Designing a nanobody against an archaeal transcription elongation factor

An arginine on a target loop gives this site its character, offering a charged tip for polar partners and a long stem for nonpolar ones. Around it lie a short strand, leucine-bearing loops and one face of a helix. The target is a transcription elongation factor from Candidatus Bathyarchaeota archaeon, and the binder is a 115-residue nanobody. Every structure and binding outcome here comes from computation rather than experiment.

Target sequence: MKRKDAKAKPKTKAKRHGVKFCPRCGSTNVFWASGLPQLWSVWECRDCGYRGPLILEDGKLAAKLREEYLKRIARKR

Starting nanobody: QLQLVESGGGLVQAGGSMRLSCAASRNINDLIMGWHRQAPGKQRELVAKIFYDWPSYADSVKGRFTISRDNTKNTVYLQMNSLKVEDTAVYYCAAFDIDDNEHYWGQGTQVTVSS

Folding the sequences together gives this model.
């Protein structure tokens, strides 16, 4: 892994270390819930209540899933 | 309700290969699917997981194991190559429903790697 002094701005998904997205709603308001049993890694989302073993680091995928999530909650009811 | 049934485990020599299968009782398209393993006296650990087309792997198996899925058969696979004695464990198929926070586990299949 190398640190780069990019003259050109990154054009793809954010390459920022540690940026993570909820797989249910696409929010970045997520955290590792330490202290839980080691069956799956547990991530939590403060925005939608997701508590599961996967977190996304791909911002393009997260944005797509967020649009699908928003459609689902708009149709709920 | 989701049933997961693993198959394909057994005895294999170090350096060898083996493929595990996990048949699900219903559609798995939107589930996080994964494989965990538990060696005697150790904690169960994640080996690999896949969500849509996005696999991820534990560092100890990267480059040697490949997770894949066939959604038309509701089946997930774990191709294990270059097996080592330390890969010996019971391997569990797992599924997670991101909408309900629900976990599902198979019964496990034993993989034994002999030196």
């Amino acid at each position: 892994m190398k640190r780069k002094d990019a003259k050109a701005k990154p054009k793809t998904k954010a390459k920022r270390h540690g940026v993570k997205f909820c797989p249910r709603c696409g929010s970045t308001n997520v955290f590792w819930a330490s202290g839980l049993p080691q069956l799956w890694s547990v991530w939590e989302c403060r925005d939608c209540g997701y508590r599961g073993p996967l977190i996304l680091e791909d911002g393009k995928l997260a944005a797509k899933l967020r649009e699908e999530y928003l459609k689902r909650i708009a149709r709920k009811r | 309700q989701l049933q997961l049934v693993e198959s394909g485990g057994g005895l294999v020599q170090a350096g060898g290969s083996m493929r595990l299968s996990c048949a699900a009782s219903r559609n798995i398209n939107d589930l996080i699917m994964g494989w965990h393993r538990q060696a005697p006296g150790k904690q169960r650990e994640l080996v690999a997981k896949i969500f849509y087309d996005w696999p991820s792997y534990a560092d100890s198996v990267k480059g040697r194991f490949t997770i894949s899925r066939d959604n038309t058969k509701n089946t997930v696979y774990l191709q294990m190559n270059s097996l080592k004695v330390e890969d010996t464990a019971v391997y569990y198929c797992a599924a997670f429903d991101i909408d309900d926070n629900e976990h599902y586990w198979g019964q496990g299949t034993q993989v034994t790697v002999s030196s």

Numbering runs sequentially along each chain and follows no antibody scheme. Initially, the binder's CDR3 meets that arginine, Arg24, and the target strand from Gly49 to Gly52, while CDR2 rests against target Leu54, Leu61 and Leu65. Each mutant is made from the running best and compared with it.

1. Problem: How does predicted affinity change with A94F? Solution: It holds steady. Binder Ala94 in CDR3 touches target Trp40, whereas phenylalanine finds no lasting partner. Binder Asp99 gains a backbone hydrogen bond to target Arg24, which may offset the loss. The starting design remains the running best.

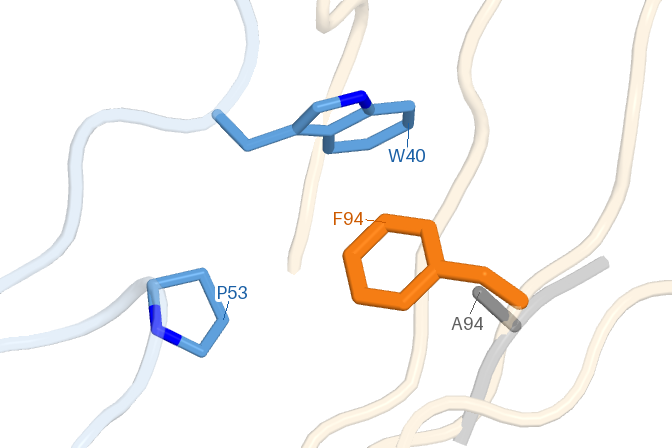
A94F is shown with target Trp40 and Pro53, with the old side chain gray, the new one orange and target residues blue. In every panel, a dashed line is a polar contact in that particular model; the discussion ignores those that don't recur across predictions.

2. Problem: If we introduce D30Y, should we expect the binder to improve? Solution: Yes, improvement is expected. Binder Asp30 in CDR1 has no stable contact, but tyrosine lies against Glu68 and Arg72 on the target helix and hydrogen-bonds to them. Its ring probably supplies reach, while its hydroxyl suits partners of either charge. Binder Tyr52 also gains contact with target Leu61. D30Y is carried forward.

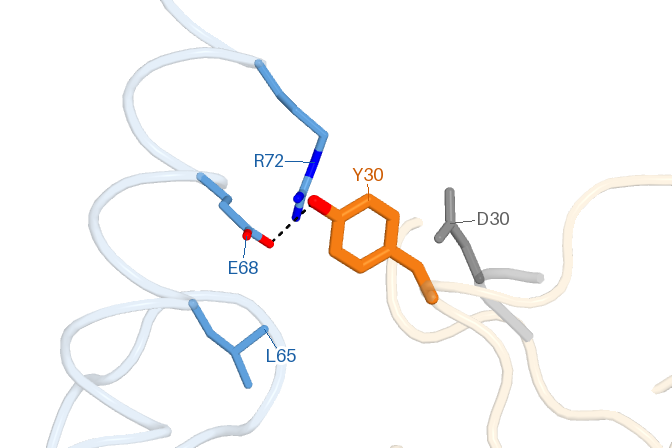
D30Y is shown with target Leu65, Glu68 and Arg72.

3. Problem: Is the W54Y mutant likely to gain or lose affinity? Solution: A gain is predicted. Binder Trp54 in CDR2 rests on target Asp58 and Leu61. Tyrosine preserves that packing and adds a hydrogen bond to Asp58, plausibly the source of the benefit. W54Y joins the running best.

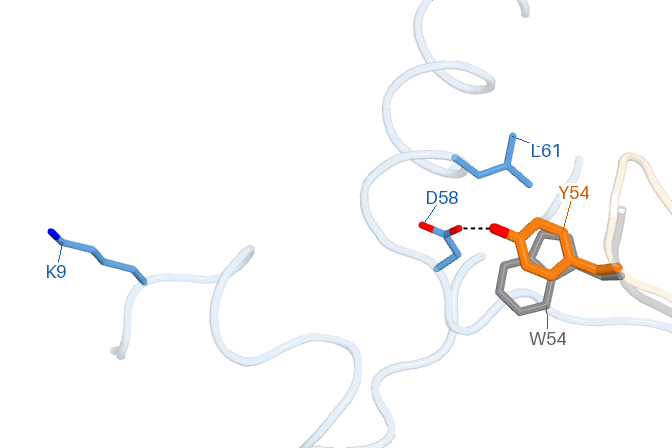
W54Y is shown with target Lys9, Asp58 and Leu61.

4. Problem: What does I98L do to predicted affinity? Solution: It falls sharply. Binder Ile98 in CDR3 nestles against target Arg24 and Tyr50, with a backbone hydrogen bond to Arg24. Leucine retains these and also touches target Pro23, so the contacts do not explain the drop. Ile98 stays.

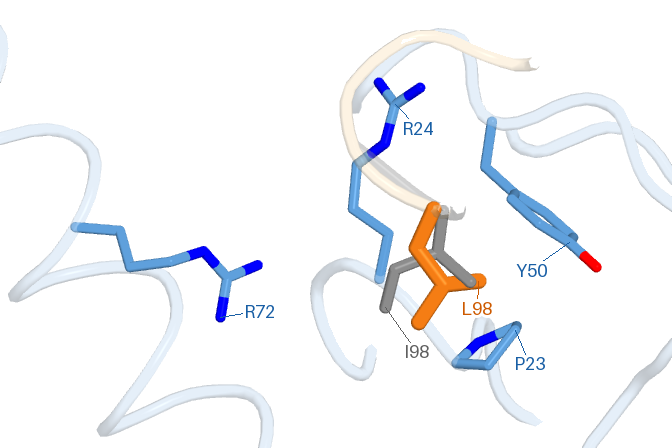
I98L is shown with target Pro23, Arg24, Tyr50 and Arg72.

5. Problem: Should we expect F96Y to improve the binder? Solution: No, expect a steep decline. Binder Phe96 in CDR3 covers target Tyr50, Gly52 and Pro53. Tyrosine trades Tyr50 for target Arg51 and hydrogen-bonds to its backbone. Accommodating the hydroxyl may cost more than that bond returns, and Phe96 stays.

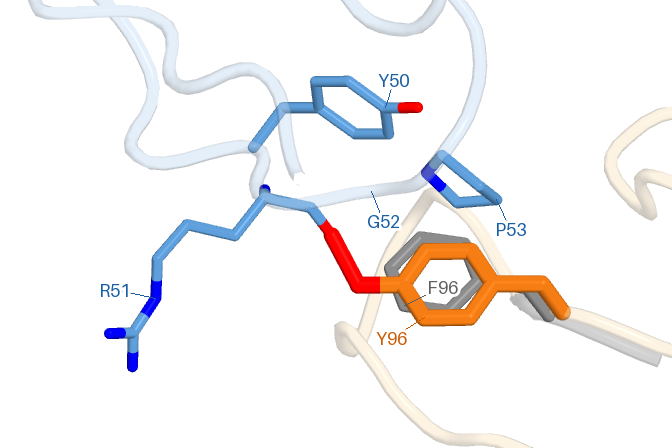
F96Y is shown with target Tyr50, Arg51, Gly52 and Pro53.

6. Problem: Is Y30Q likely to gain or lose affinity? Solution: A large loss is predicted. Binder Tyr30 hydrogen-bonds to target Glu68 and Arg72, while glutamine holds on to neither. A flexible polar chain seems a poor substitute for a rigid ring, and Tyr30 stays.

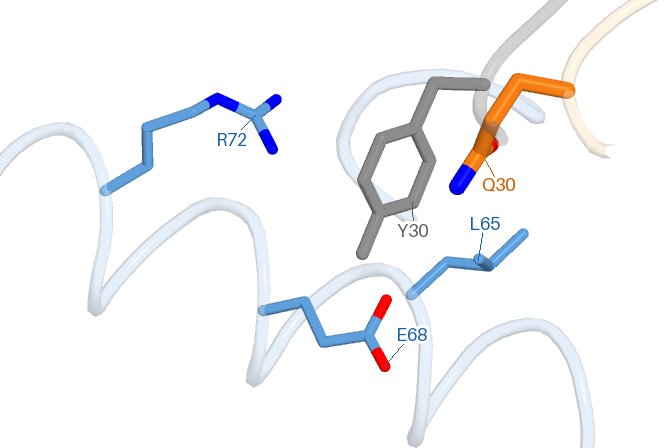
Y30Q is shown with target Leu65, Glu68 and Arg72.

7. Problem: How does predicted affinity respond to F51Y? Solution: It falls sharply. Binder Phe51 in CDR2 sits among target Pro23, Leu54, Leu56 and Leu65. Tyrosine bonds to the Pro23 backbone but loses Leu56, and binder His103 parts from target Trp40. This greasy patch probably accepts a hydroxyl poorly. Phe51 stays.

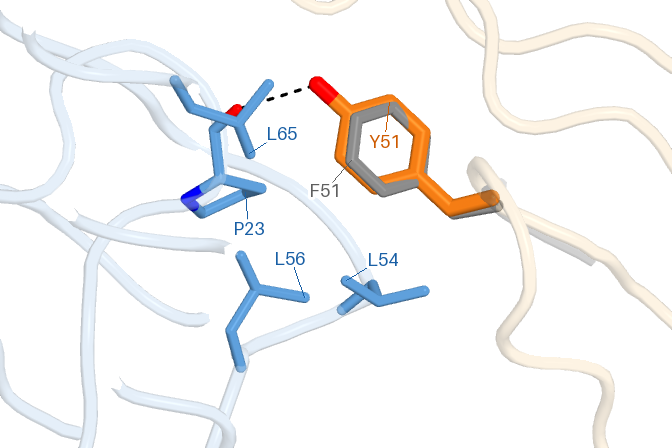
F51Y is shown with target Pro23, Leu54, Leu56 and Leu65.

8. Problem: If we introduce Y52H+H103Y, should the binder improve? Solution: Yes, improvement is expected. In CDR2, binder His52 keeps contact with target Leu61 but gives up tyrosine's packing against Leu65 and hydrogen bond to Glu68. In CDR3, binder Tyr103 grazes target Pro53, where histidine leaned on Trp40. These contacts do not explain the gain, and neither replacement can be credited alone. Both are carried forward.

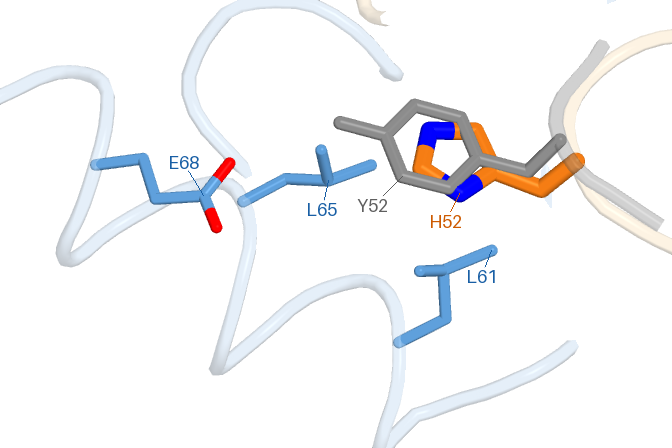
Y52H is shown with target Leu61, Leu65 and Glu68.

9. Problem: Is the N101Y mutant likely to gain or lose affinity? Solution: A large loss is predicted. Binder Asn101 in CDR3 hydrogen-bonds to target Arg24 and the backbone of Gly49 and Arg51. Tyrosine bonds to Arg24, Gly49 and Tyr50 but lets go of Arg51, and binder Tyr30 and Phe96 lose some packing. Its bulk may unsettle the interface, despite a new salt bridge from binder Asp99 to target Arg24. Asn101 stays.

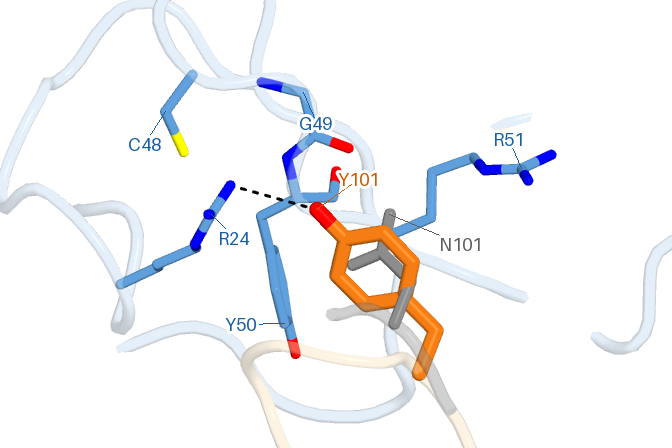
N101Y is shown with target Arg24, Gly49, Tyr50 and Arg51.

10. Problem: What happens to predicted affinity with Y54H+F96L? Solution: It falls. Binder His54 keeps the hydrogen bond to target Asp58 but loses Leu61. Binder Leu96 only skims the target stretch from Tyr50 to Pro53 that phenylalanine covers, and binder Tyr30 and Ile32 also shed contacts. Smaller side chains probably fill the site less well, though the blame cannot be divided. Neither is kept.

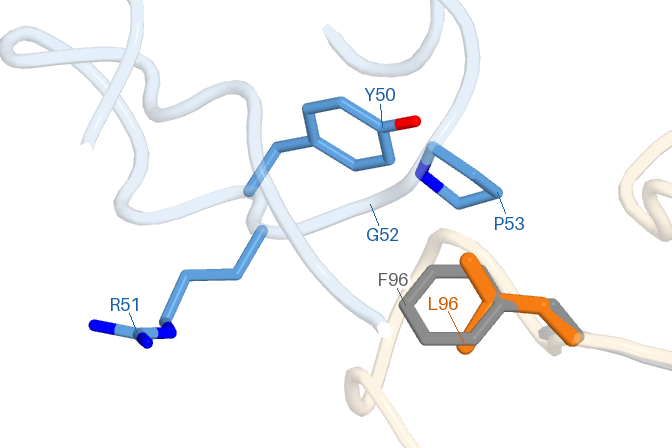
F96L is shown with target Tyr50, Arg51, Gly52 and Pro53.

11. Problem: Should we expect I28L+I98V to improve the binder? Solution: No, expect no meaningful change. Binder position 28 in CDR1 makes no lasting contact with either side chain. Binder Val98 reproduces isoleucine's contacts with target Pro23, Arg24 and Tyr50, perhaps because both branch at the beta carbon. The running best is unchanged.

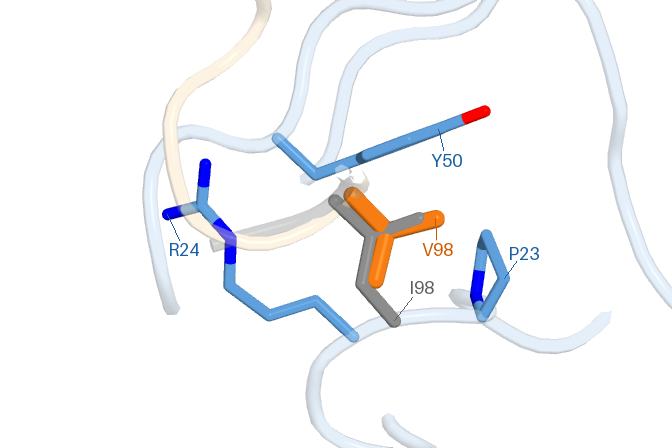
I98V is shown with target Pro23, Arg24 and Tyr50.

12. Problem: Is K49R likely to gain or lose affinity? Solution: Likely neither, as predicted affinity holds. Binder Lys49 in CDR2 hydrogen-bonds to the backbone of target Pro53. Arginine does the same with some added packing, suggesting that either long, positive donor serves. Lys49 stays.

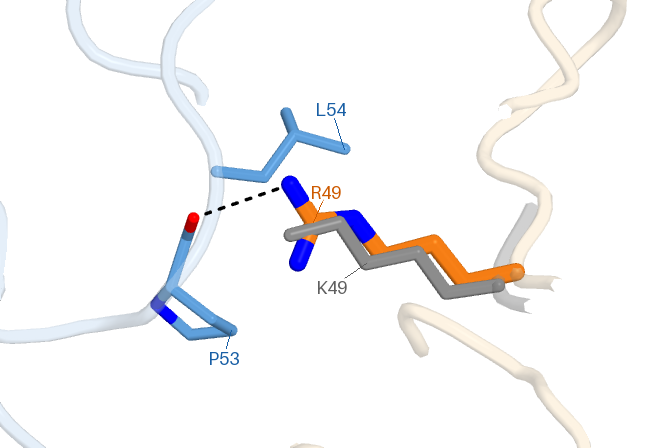
K49R is shown with target Pro53 and Leu54.

13. Problem: How does predicted affinity change with Y30Q+H52F? Solution: It falls sharply. Binder Gln30 keeps a hydrogen bond to target Glu68 but loses the rest of tyrosine's hold on the helix. Binder Phe52 touches target Leu65 as well as Leu61. Mutant 6 makes Y30Q the likelier cause, while the effect of H52F alone is unknown. Neither is kept.

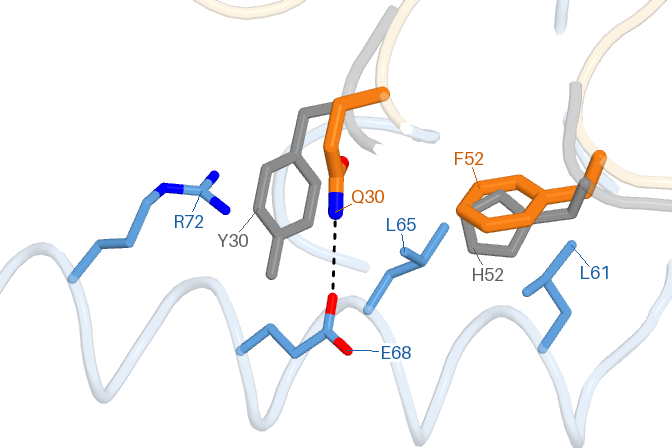
Y30Q+H52F is shown with target Leu61, Leu65, Glu68 and Arg72.

14. Problem: If we introduce I98W, should the binder improve? Solution: No, expect a steep decline. Binder Ile98 fits against target Pro23, Arg24 and Tyr50, but the mutant cannot be placed reliably on the target, so its contacts are unknown. Tryptophan may simply be too large. Ile98 stays.

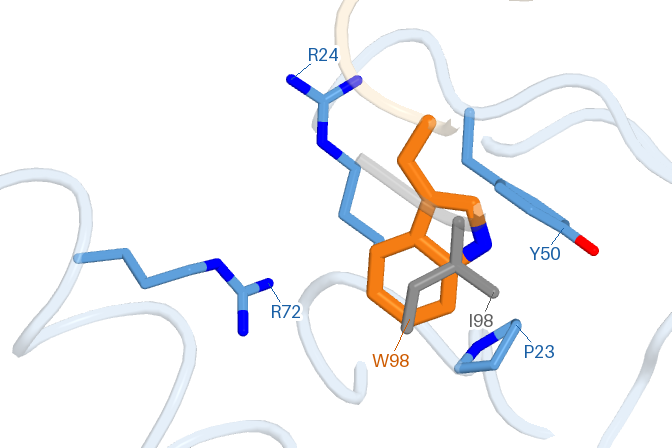
I98W is shown with target Pro23, Arg24, Tyr50 and Arg72.

15. Problem: Is the Y30D mutant likely to gain or lose affinity? Solution: A large loss is predicted. Restoring the binder's aspartate removes tyrosine's contacts with target Leu65, Glu68 and Arg72, and binder Phe96 slips off target Arg51. Aspartate is probably too short, and Glu68 may repel it. Tyr30 stays.

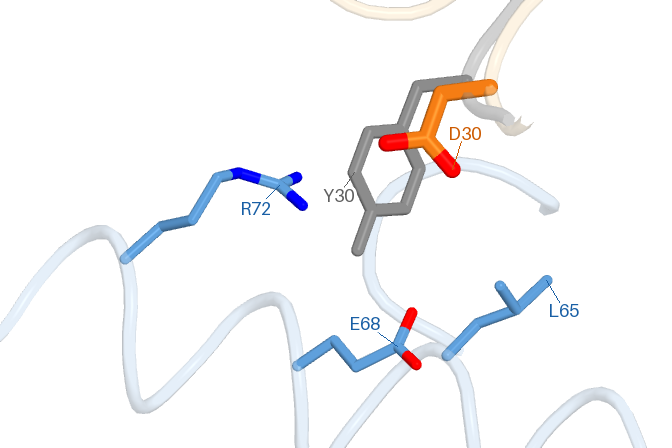
Y30D is shown with target Leu65, Glu68 and Arg72.

16. Problem: What does Y30W do to predicted affinity? Solution: It falls sharply. Binder Trp30 still lies against target Leu65, Glu68 and Arg72, but tyrosine's hydrogen bonds disappear. Together with the glutamine and aspartate mutants, this suggests that the helix calls for a ring and a hydroxyl together. Tyr30 stays.

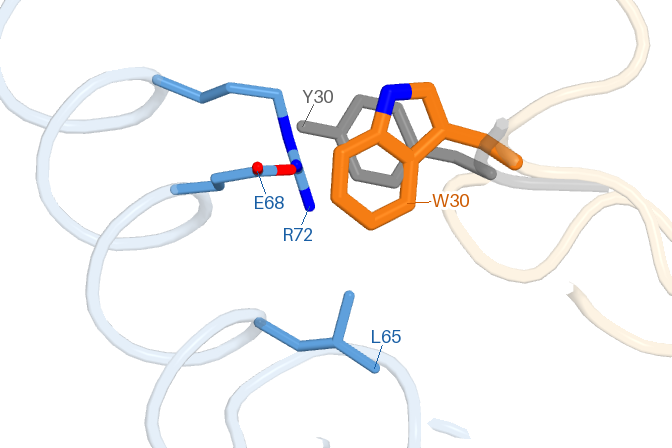
Y30W is shown with target Leu65, Glu68 and Arg72.

17. Problem: Should we expect I98L to help a binder that now carries Y52H+H103Y? Solution: No, expect a decline. Leucine matches isoleucine's contacts with target Pro23, Arg24 and Tyr50, but neighboring binder Asp99 loses its backbone hydrogen bond to Arg24. Since valine appears tolerated, beta branching may help shape this loop. Ile98 stays.

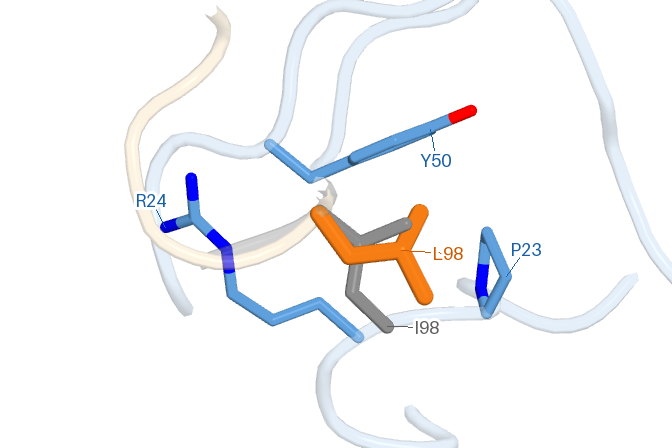
I98L is shown with target Pro23, Arg24 and Tyr50.

The best design overall is mutant 8, which carries D30Y+Y52H+W54Y+H103Y. It is predicted to bind far better than the start, and its interface is modelled with confidence.

Final nanobody: QLQLVESGGGLVQAGGSMRLSCAASRNINYLIMGWHRQAPGKQRELVAKIFHDYPSYADSVKGRFTISRDNTKNTVYLQMNSLKVEDTAVYYCAAFDIDDNEYYWGQGTQVTVSS

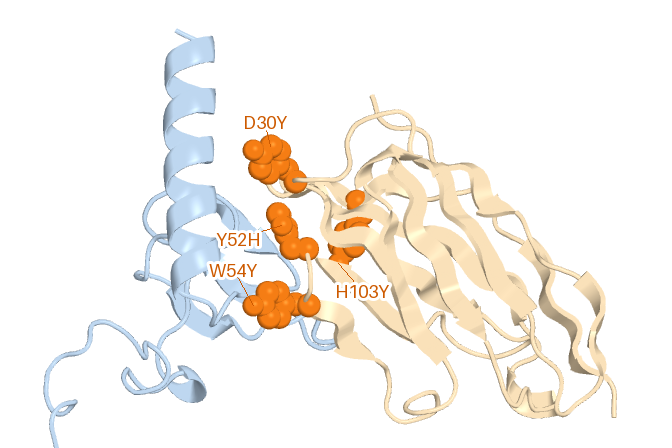
The whole final complex is shown with the target pale blue, the binder pale orange and the side chains that differ from the start as orange spheres.

Against this target, the predictions favor tyrosine where its hydroxyl meets charged side chains: binder Tyr30 at target Glu68 and Arg72, and binder Tyr54 at target Asp58. They favor phenylalanine at binder position 51, among the target's leucines, and at 96, over its strand. Beside target Arg24, they prefer a compact, beta-branched residue at binder position 98 and the small amide of asparagine at 101. Binder Ile32 adds nonpolar packing, binder Asp99 forms a salt bridge with target Arg72, and binder position 49 accepts lysine or arginine. Binder His52 and Tyr103 are supported only as a pair.

The predictions argue against hydroxyls at binder positions 51 and 96, leucine or tryptophan at 98, tyrosine at 101, shrinking 54 and 96 together, and giving up the phenol side chain at 30. An added hydrogen bond appears to help only when the packing around it survives.